Binder mutations against Drosophila CG2811

The target is the putative gamma-glutamylcyclotransferase CG2811 from Drosophila melanogaster.

Target sequence: MAEKLRMAARVFVYGTLKRGEPNHHWLTKKENGQARFLGRGKTETKFPLVVGTRYNIPFLLARPGEGNHIEGEVYEVDETMLSKLDILEDYPDYYDREQQTILMEQNETIQCWLYLIRNFPDKMLAKELLISYHNTPERPYNEKSVRTVSARDDLSY

Starting minibinder sequence: VAKSREERREEIARVVEERGPGLTARYLLAMAEAKSPEERREAFRRMLERAGLPPEEYEDLLDQ

Computed backbone of the complex, before any changes:
Amino acid sequence: MAEKLRMAARVFVYGTLKRGEPNHHWLTKKENGQARFLGRGKTETKFPLVVGTRYNIPFLLARPGEGNHIEGEVYEVDETMLSKLDILEDYPDYYDREQQTILMEQNETIQCWLYLIRNFPDKMLAKELLISYHNTPERPYNEKSVRTVSARDDLSY
Amino acid sequence: VAKSREERREEIARVVEERGPGLTARYLLAMAEAKSPEERREAFRRMLERAGLPPEEYEDLLDQ
């Protein structure tokens, strides 16, 4: 039947991939590989986490020491799932990833990959610096906005 | 038979959604930062290329 799970990495997710968030299904699809939930945690290093567009899209900014200790979830993933996550995050062309120390709720520390952007407009640092991301009814996550229907409206955010 | 503007918009949405949230995030941030029609067109074109869609067949969608 299925082989024993061969986990290749640990990944910290802080945005739309979290449980109950719009993209969590990518972690549960068997064709994407295996992901095992290990628990909740927060980054030991502070980072700015912002919503960078009016479509409630989270961005973790590579400015260590600024912002907050970011809350999120840790998954143990196999090689197939890590490769899929790289594709989903458009790594390395857009998002980069690096190993970071995550403090788990039980006060253990573990090393995890996390995705962040290194090239971003400085004005993003003027946005609200979050501790935790959530999709909300007031500002729903909306990937269908990649249609060009509202390009003019995107500038107002 | 040529696809309508709405059919092409729906196609873009489906294809980009299947590529995952990173491409969407990249595109929308580039559009928010664009300071000219040329920059908006380039951001859209790059998104199409990354999605595997030929830009010349979809670029006019920015023109209204």
């Amino acid at each position: 039947m299925a082989e024993k799970l061969r986990m290749a990495a640990r990944v910290f997710v802080y945005g739309t991939l979290k449980r109950g968030e719009p993209n969590h299904h990518w972690l549960t699809k068997k064709e994407n590989g295996q992901a095992r939930f290990l628990g909740r945690g927060k980054t030991e290093t502070k980072f700015p986490l912002v919503v960078g567009t009016r479509y409630n899209i989270p961005f973790l900014l590579a400015r260590p020491g600024e912002g907050n200790h970011i809350e999120g979830e840790v998954y143990e993933v196999d090689e197939t799932m890590l490769s899929k996550l790289d594709i989903l995050e458009d790594y390395p062309d857009y998002y980069d990833r690096e190993q970071q120390t995550i403090l788990m709720e039980q006060n253990e520390t573990i090393q995890c990959w996390l995705y962040l952007i290194r090239n971003f407009p400085d004005k993003m640092l003027a946005k609200e610096l979050l501790i935790s991301y959530h999709n909300t009814p007031e500002r729903p996550y909306n990937e269908k906005s990649v249609r060009t229907v509202s390009a003019r409206d995107d500038l107002s955010y | 038979v040529a696809k309508s503007r709405e059919e092409r918009r729906e196609e873009i949405a489906r294809v980009v959604e299947e590529r995952g949230p990173g491409l969407t995030a990249r595109y929308l941030l580039a559009m928010a930062e664009a300071k000219s029609p040329e920059e908006r067109r380039e951001a859209f074109r790059r998104m199409l290329e990354r999605a595997g869609l030929p830009p010349e067949e979809y670029e006019d969608l920015l023109d209204q």

Every structure and every effect on binding described here is computed rather than measured.

Problem: What happens when the starting binder takes E to W at position 17, L to Y at 23, L to S at 61 and Q to D at 64?

Solution: Predicted affinity is about the same, so the starting design remains the parent. Binder W17 removes a negative charge beside target E143 and rests against target Y141, N142 and E143, while binder S61 gains a hydrogen bond to target S150. Binder E33 loses its salt bridge to target K123, which may offset these gains.

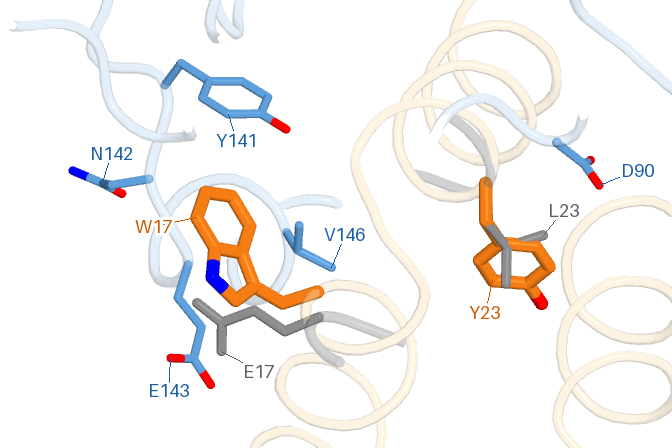
E to W at 17 and L to Y at 23, with old side chains gray, new ones orange and target residues, including D90, Y141 and E143, blue. In every panel, a dashed line is a polar contact in that particular model; some don't hold up in repeat predictions, and the text doesn't count them.

Problem: How does the parent respond to E to N at position 10, E to S at 17, R to D at 19 and A to L at 34?

Solution: Computed binding goes down sharply, and the variant is dropped. In the parent, binder E10 pairs with target R147, and binder R19 lies near target D90, which could repel an aspartate. The variant cannot be placed reliably on the target, so the cause is uncertain.

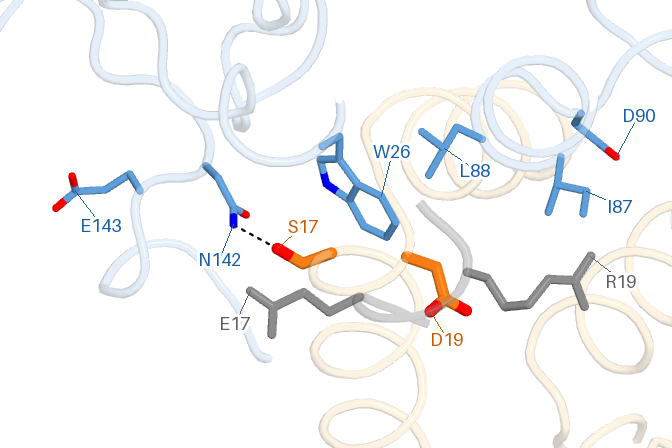
E to S at 17 and R to D at 19, with target L88, D90 and E143.

Problem: What does A to E at position 25 do alone?

Solution: The prediction hardly moves, and the parent stays. Binder A25 touches target F59, whereas E25 reaches target I57 and hydrogen bonds to target Y95. A longer side chain evidently fits, but its charge sits near target E89, perhaps cancelling the benefit.

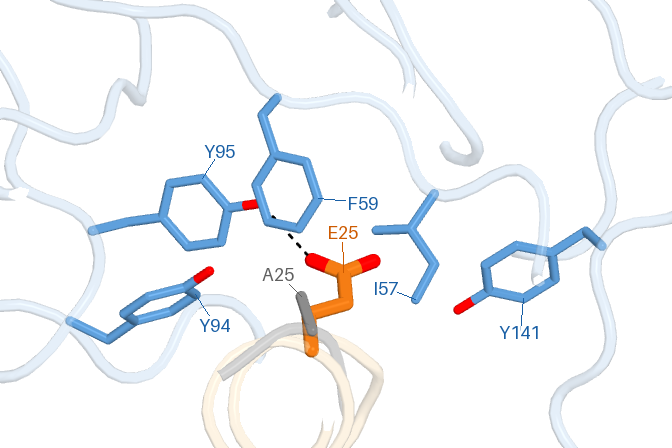
A to E at 25, among target I57, F59 and Y95.

Problem: What follows from Y to F at position 27 and L to M at 29, both in the second helix?

Solution: Predicted affinity is higher, and this variant becomes the parent. Binder Y27 only grazes target V146, but F27, lacking the hydroxyl, settles against target V146 and V149. Flexible binder M29 keeps the leucine's contacts with target F59 and M124 and adds target P121 and Y157. Fuller nonpolar packing is a likely reason, though neither mutation is tested alone.

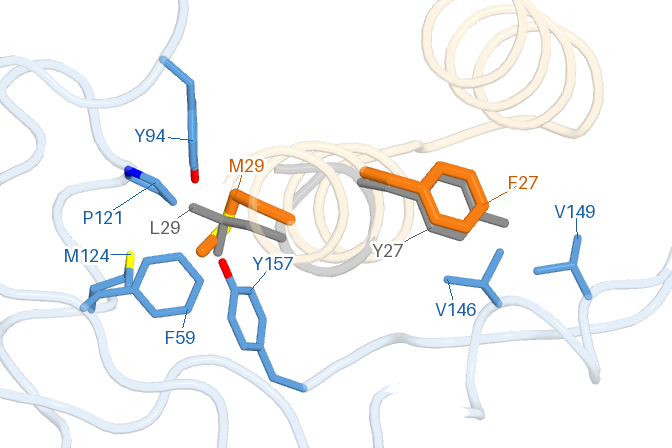
Y to F at 27 and L to M at 29, with target F59, M124, V146, V149 and Y157.

Problem: How do A to Y at position 13 and E to R at 18 fare?

Solution: They come out level in the prediction and are not kept. Binder Y13 covers target V146 and R147, where alanine only brushes R147, but binder V16 loses its contact with target V146, so one contact may simply replace another. Binder position 18 stays peripheral with either charge.

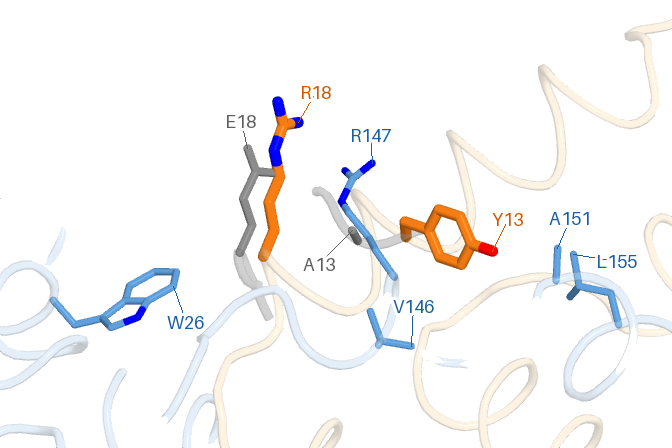
A to Y at 13 and E to R at 18, with target W26, V146 and R147.

Problem: What comes of R to E at position 9, P to L at 21, L to K at 23 and A to V at 25?

Solution: The calculation strongly disfavors this set and finds no dependable binding arrangement, so the parent stands. There, binder R9, P21 and A25 touch target S150, L88 and F59, respectively. Losing the proline or adding a branched valine might disturb the start of the second helix, but no single mutation can be blamed.

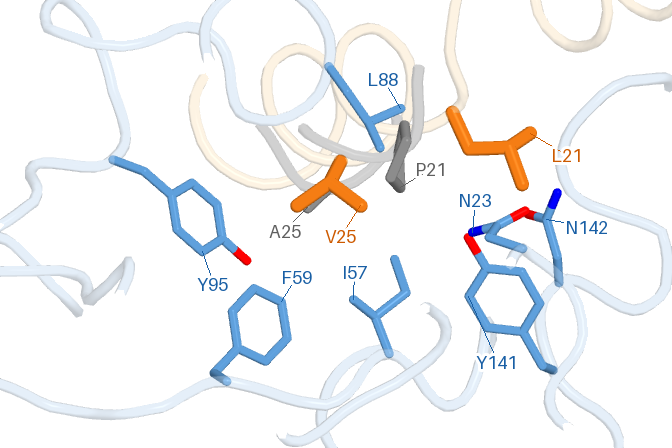
P to L at 21 and A to V at 25, with target N23, F59 and L88.

Problem: What about P to G at position 21 with G to R at 22?

Solution: Predicted affinity is far lower, and the pair is discarded. In the parent, binder P21 leans on target L88, and binder G22 forms a hydrogen bond with it, backbone to backbone. Arginine may be too bulky for so close an approach, and glycine lacks proline's rigidity, though the modelled complex is too uncertain to confirm either idea.

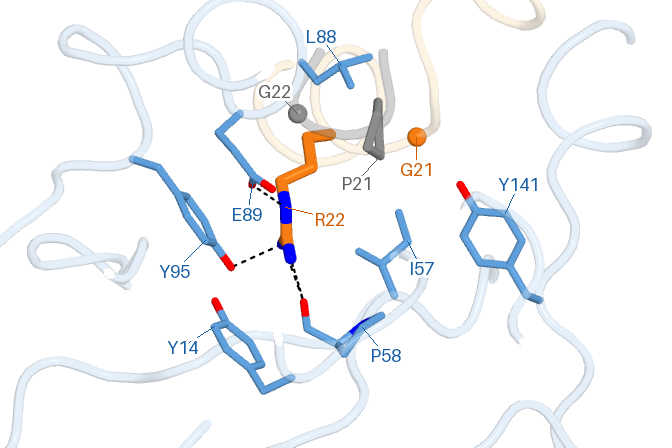
P to G at 21 and G to R at 22, with target L88, E89 and Y95.

Problem: What is the effect of R to K at position 50, in the third helix?

Solution: Computed binding is essentially unchanged, so the parent is retained. Binder K50 keeps arginine's salt bridges to target D90 and D93 and also lies against target D93 and Y94. Either positive side chain appears to suit this acidic patch.

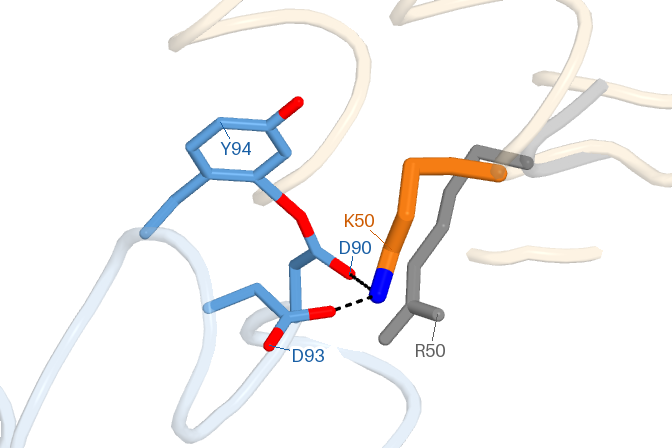
R to K at 50, beside target D90, D93 and Y94.

Problem: Where do R to N at position 9 and R to Y at 19 lead?

Solution: The variant comes out behind in the prediction and is set aside. In the parent, binder R19 makes a salt bridge to target D90 and a hydrogen bond to the backbone of target I87; tyrosine makes neither. The binder shifts, and its position 9 moves from target S150 to T148. Losing those polar links plausibly matters, although either mutation may contribute.

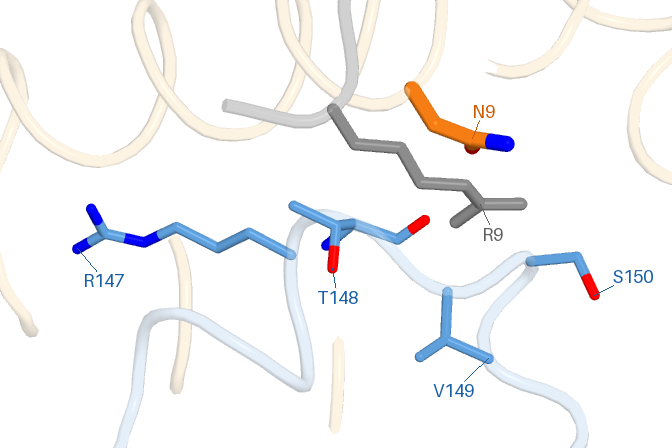
R to N at 9, near target T148 and S150.

Problem: What results from V to A at position 16, E to A at 18, R to A at 26 and R to K at 50?

Solution: Computed binding goes up, and all four mutations enter the parent. Binder A16 still touches target V146, now joined by binder T24, while binder A18 remains peripheral. Binder A26 gives up a salt bridge to target D90 but stays against target Y94, and binder K50 pairs with target D90 and D93. Since the lysine alone is neutral, the alanines probably contribute, perhaps by favoring helix and allowing a closer fit.

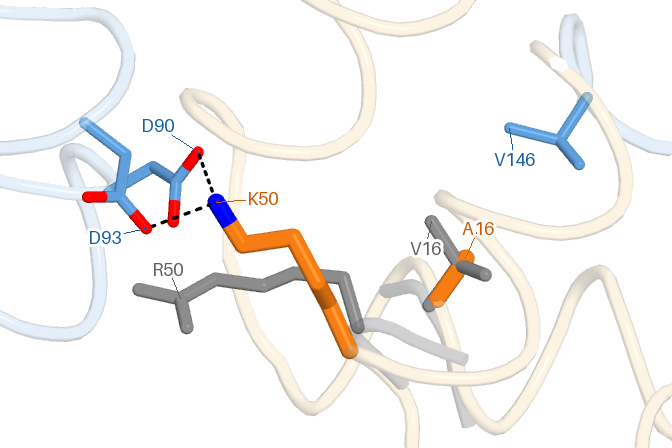
V to A at 16 and R to K at 50, with target D90, D93 and V146.

Problem: How does V to A at position 15 compare with this parent?

Solution: It comes out slightly ahead in the prediction and is carried forward. Neither side chain has a lasting contact with the target, and binder E33 loses its salt bridge to target K123, so the contacts do not explain the gain.

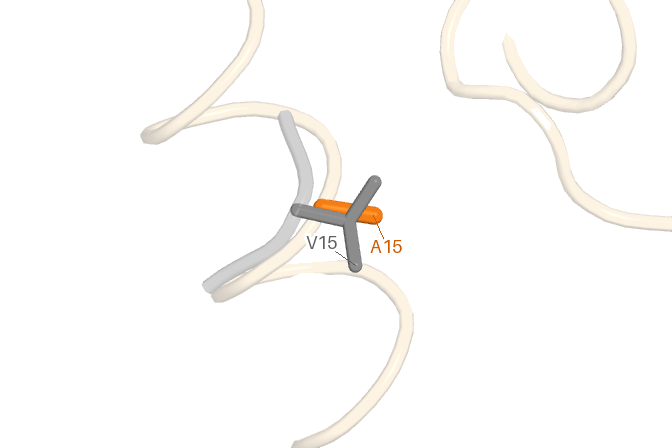
V to A at 15, with no target residue near enough to draw.

Problem: What happens with I to V at position 12 and L to Q at 62?

Solution: Predicted affinity holds about steady, and neither is kept. Binder position 12 skims target V146 either way. Binder Q62 trades leucine's faint contact with target S150 for a hydrogen bond to the backbone of target V149, but binder F27 slips off target V146, possibly evening the balance.

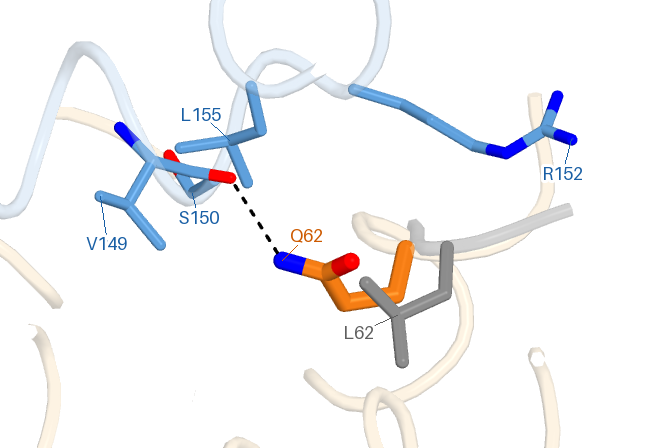
L to Q at 62, near target V149, S150 and R152.

Problem: What do E to A at position 10 and F to Y at 27 bring?

Solution: The calculation has no clear preference, so the parent stays. Binder position 10 loses only a marginal contact with target R147. Binder Y27 leaves target V146 and V149 to hydrogen bond with target D154 as the binder shifts, suggesting that a polar partner can compensate for lost nonpolar packing.

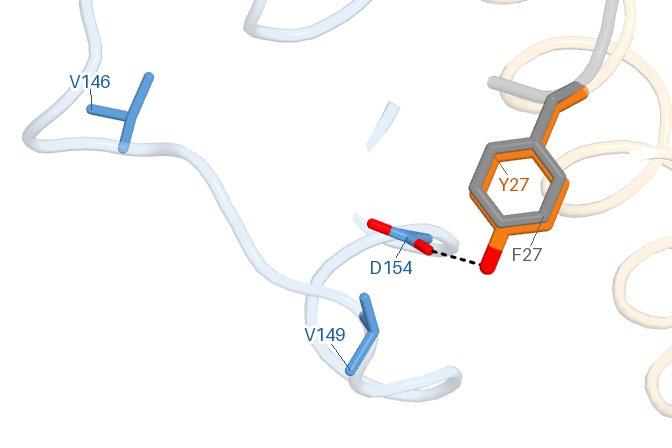
F to Y at 27, with target V146, V149 and D154.

Problem: How does a variant with M to W at position 29, E to M at 33, F to L at 44 and L to Q at 62 fare?

Solution: It falls far behind in the prediction, lacks a trustworthy placement and is dropped. In the parent, binder M29 nestles among target F59, P121, M124 and Y157, while binder E33 touches target P121 and binder F44 touches target S150. Glutamine at 62 is tolerated in an earlier variant, so suspicion falls on the others; tryptophan, for instance, may overfill the methionine's site.

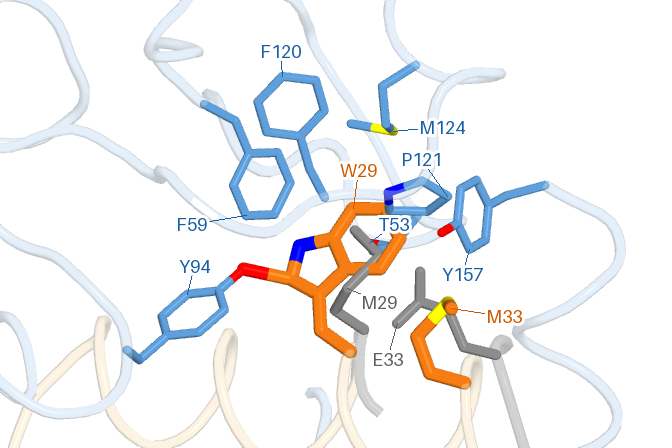
M to W at 29 and E to M at 33, with target F59, P121, M124 and Y157.

Problem: What follows from E to Q at position 10, M to V at 47, L to Y at 61 and L to N at 62?

Solution: Computed binding goes down steeply, leaving the parent in place. There, binder M47 reaches target V146, while the other three positions scarcely meet the target. Shorter, branched valine might lose that contact or weaken the third helix, but without a reliable model of the complex this is conjecture.

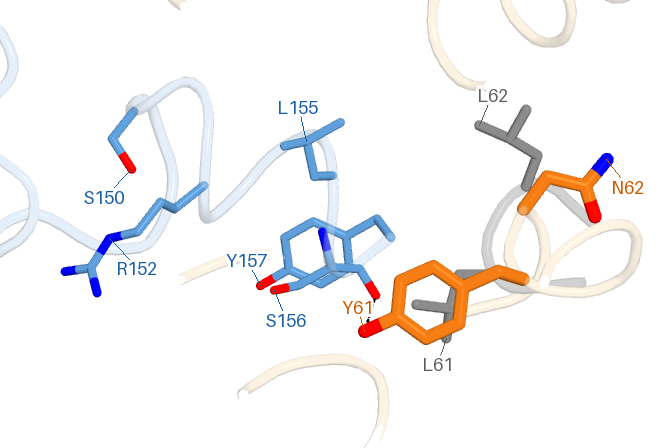
L to Y at 61 and L to N at 62, with target S150, R152 and L155.

Problem: What is the result of F to R at position 27 with L to V at 28?

Solution: The pair is heavily disfavored by the calculation and is not adopted. Binder R27 abandons target V146 and V149 for a hydrogen bond to target Y55 and a salt bridge to target D154. Binder V28 keeps target Y55 and gains T53, but loses S145 and V149. The binder shifts, and its T24 also leaves target V146, so the new polar links seem unable to repay the lost packing.

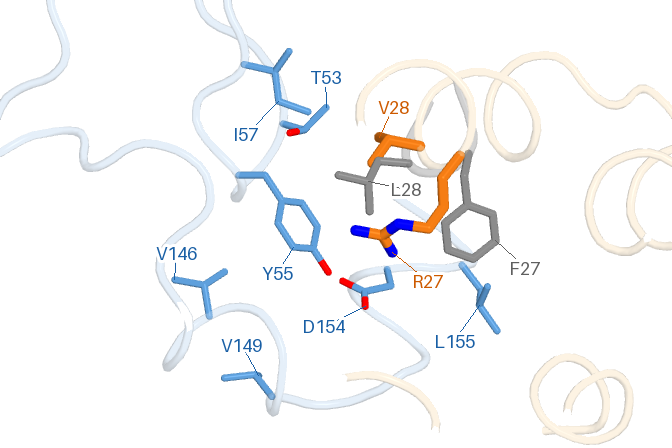
F to R at 27 and L to V at 28, with target Y55, V146, V149 and D154.

The best design overall carries V to A at positions 15 and 16, E to A at 18, R to A at 26, Y to F at 27, L to M at 29 and R to K at 50. Its predicted affinity is far higher than the starting binder's, and its interface is modelled with moderate confidence.

Final sequence: VAKSREERREEIARAAEARGPGLTAAFLMAMAEAKSPEERREAFRRMLEKAGLPPEEYEDLLDQ

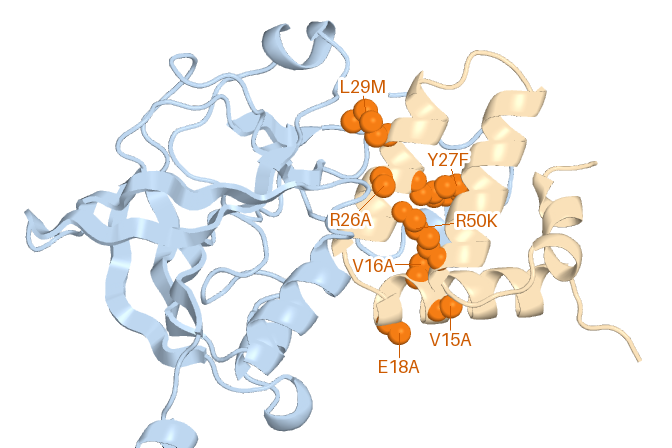
The final complex, with the target pale blue, the binder pale orange and side chains that differ from the start as orange spheres.

The predictions favor a binder whose second helix presents a largely nonpolar face. Binder F27 and L28 cover target V146, V149 and Y55, and flexible binder M29 fits among target F59, P121, M124 and Y157. Binder P21 and G22 lie close against target L88, while binder A16, T24 and M47 gather around target V146. Positive side chains at binder positions 19 and 50 suit the acidic patch of target D90 and D93, and alanine serves well at binder positions 15, 16, 18 and 26.

The calculation disfavors variants that replace binder P21, G22, R9 or R19, put tryptophan at 29, shorten the side chains at 44 or 47, or combine arginine at 27 with valine at 28, though each warning comes from mutations made in groups. Added hydrogen bonds and salt bridges bring no predicted gain here when existing packing is lost along the way.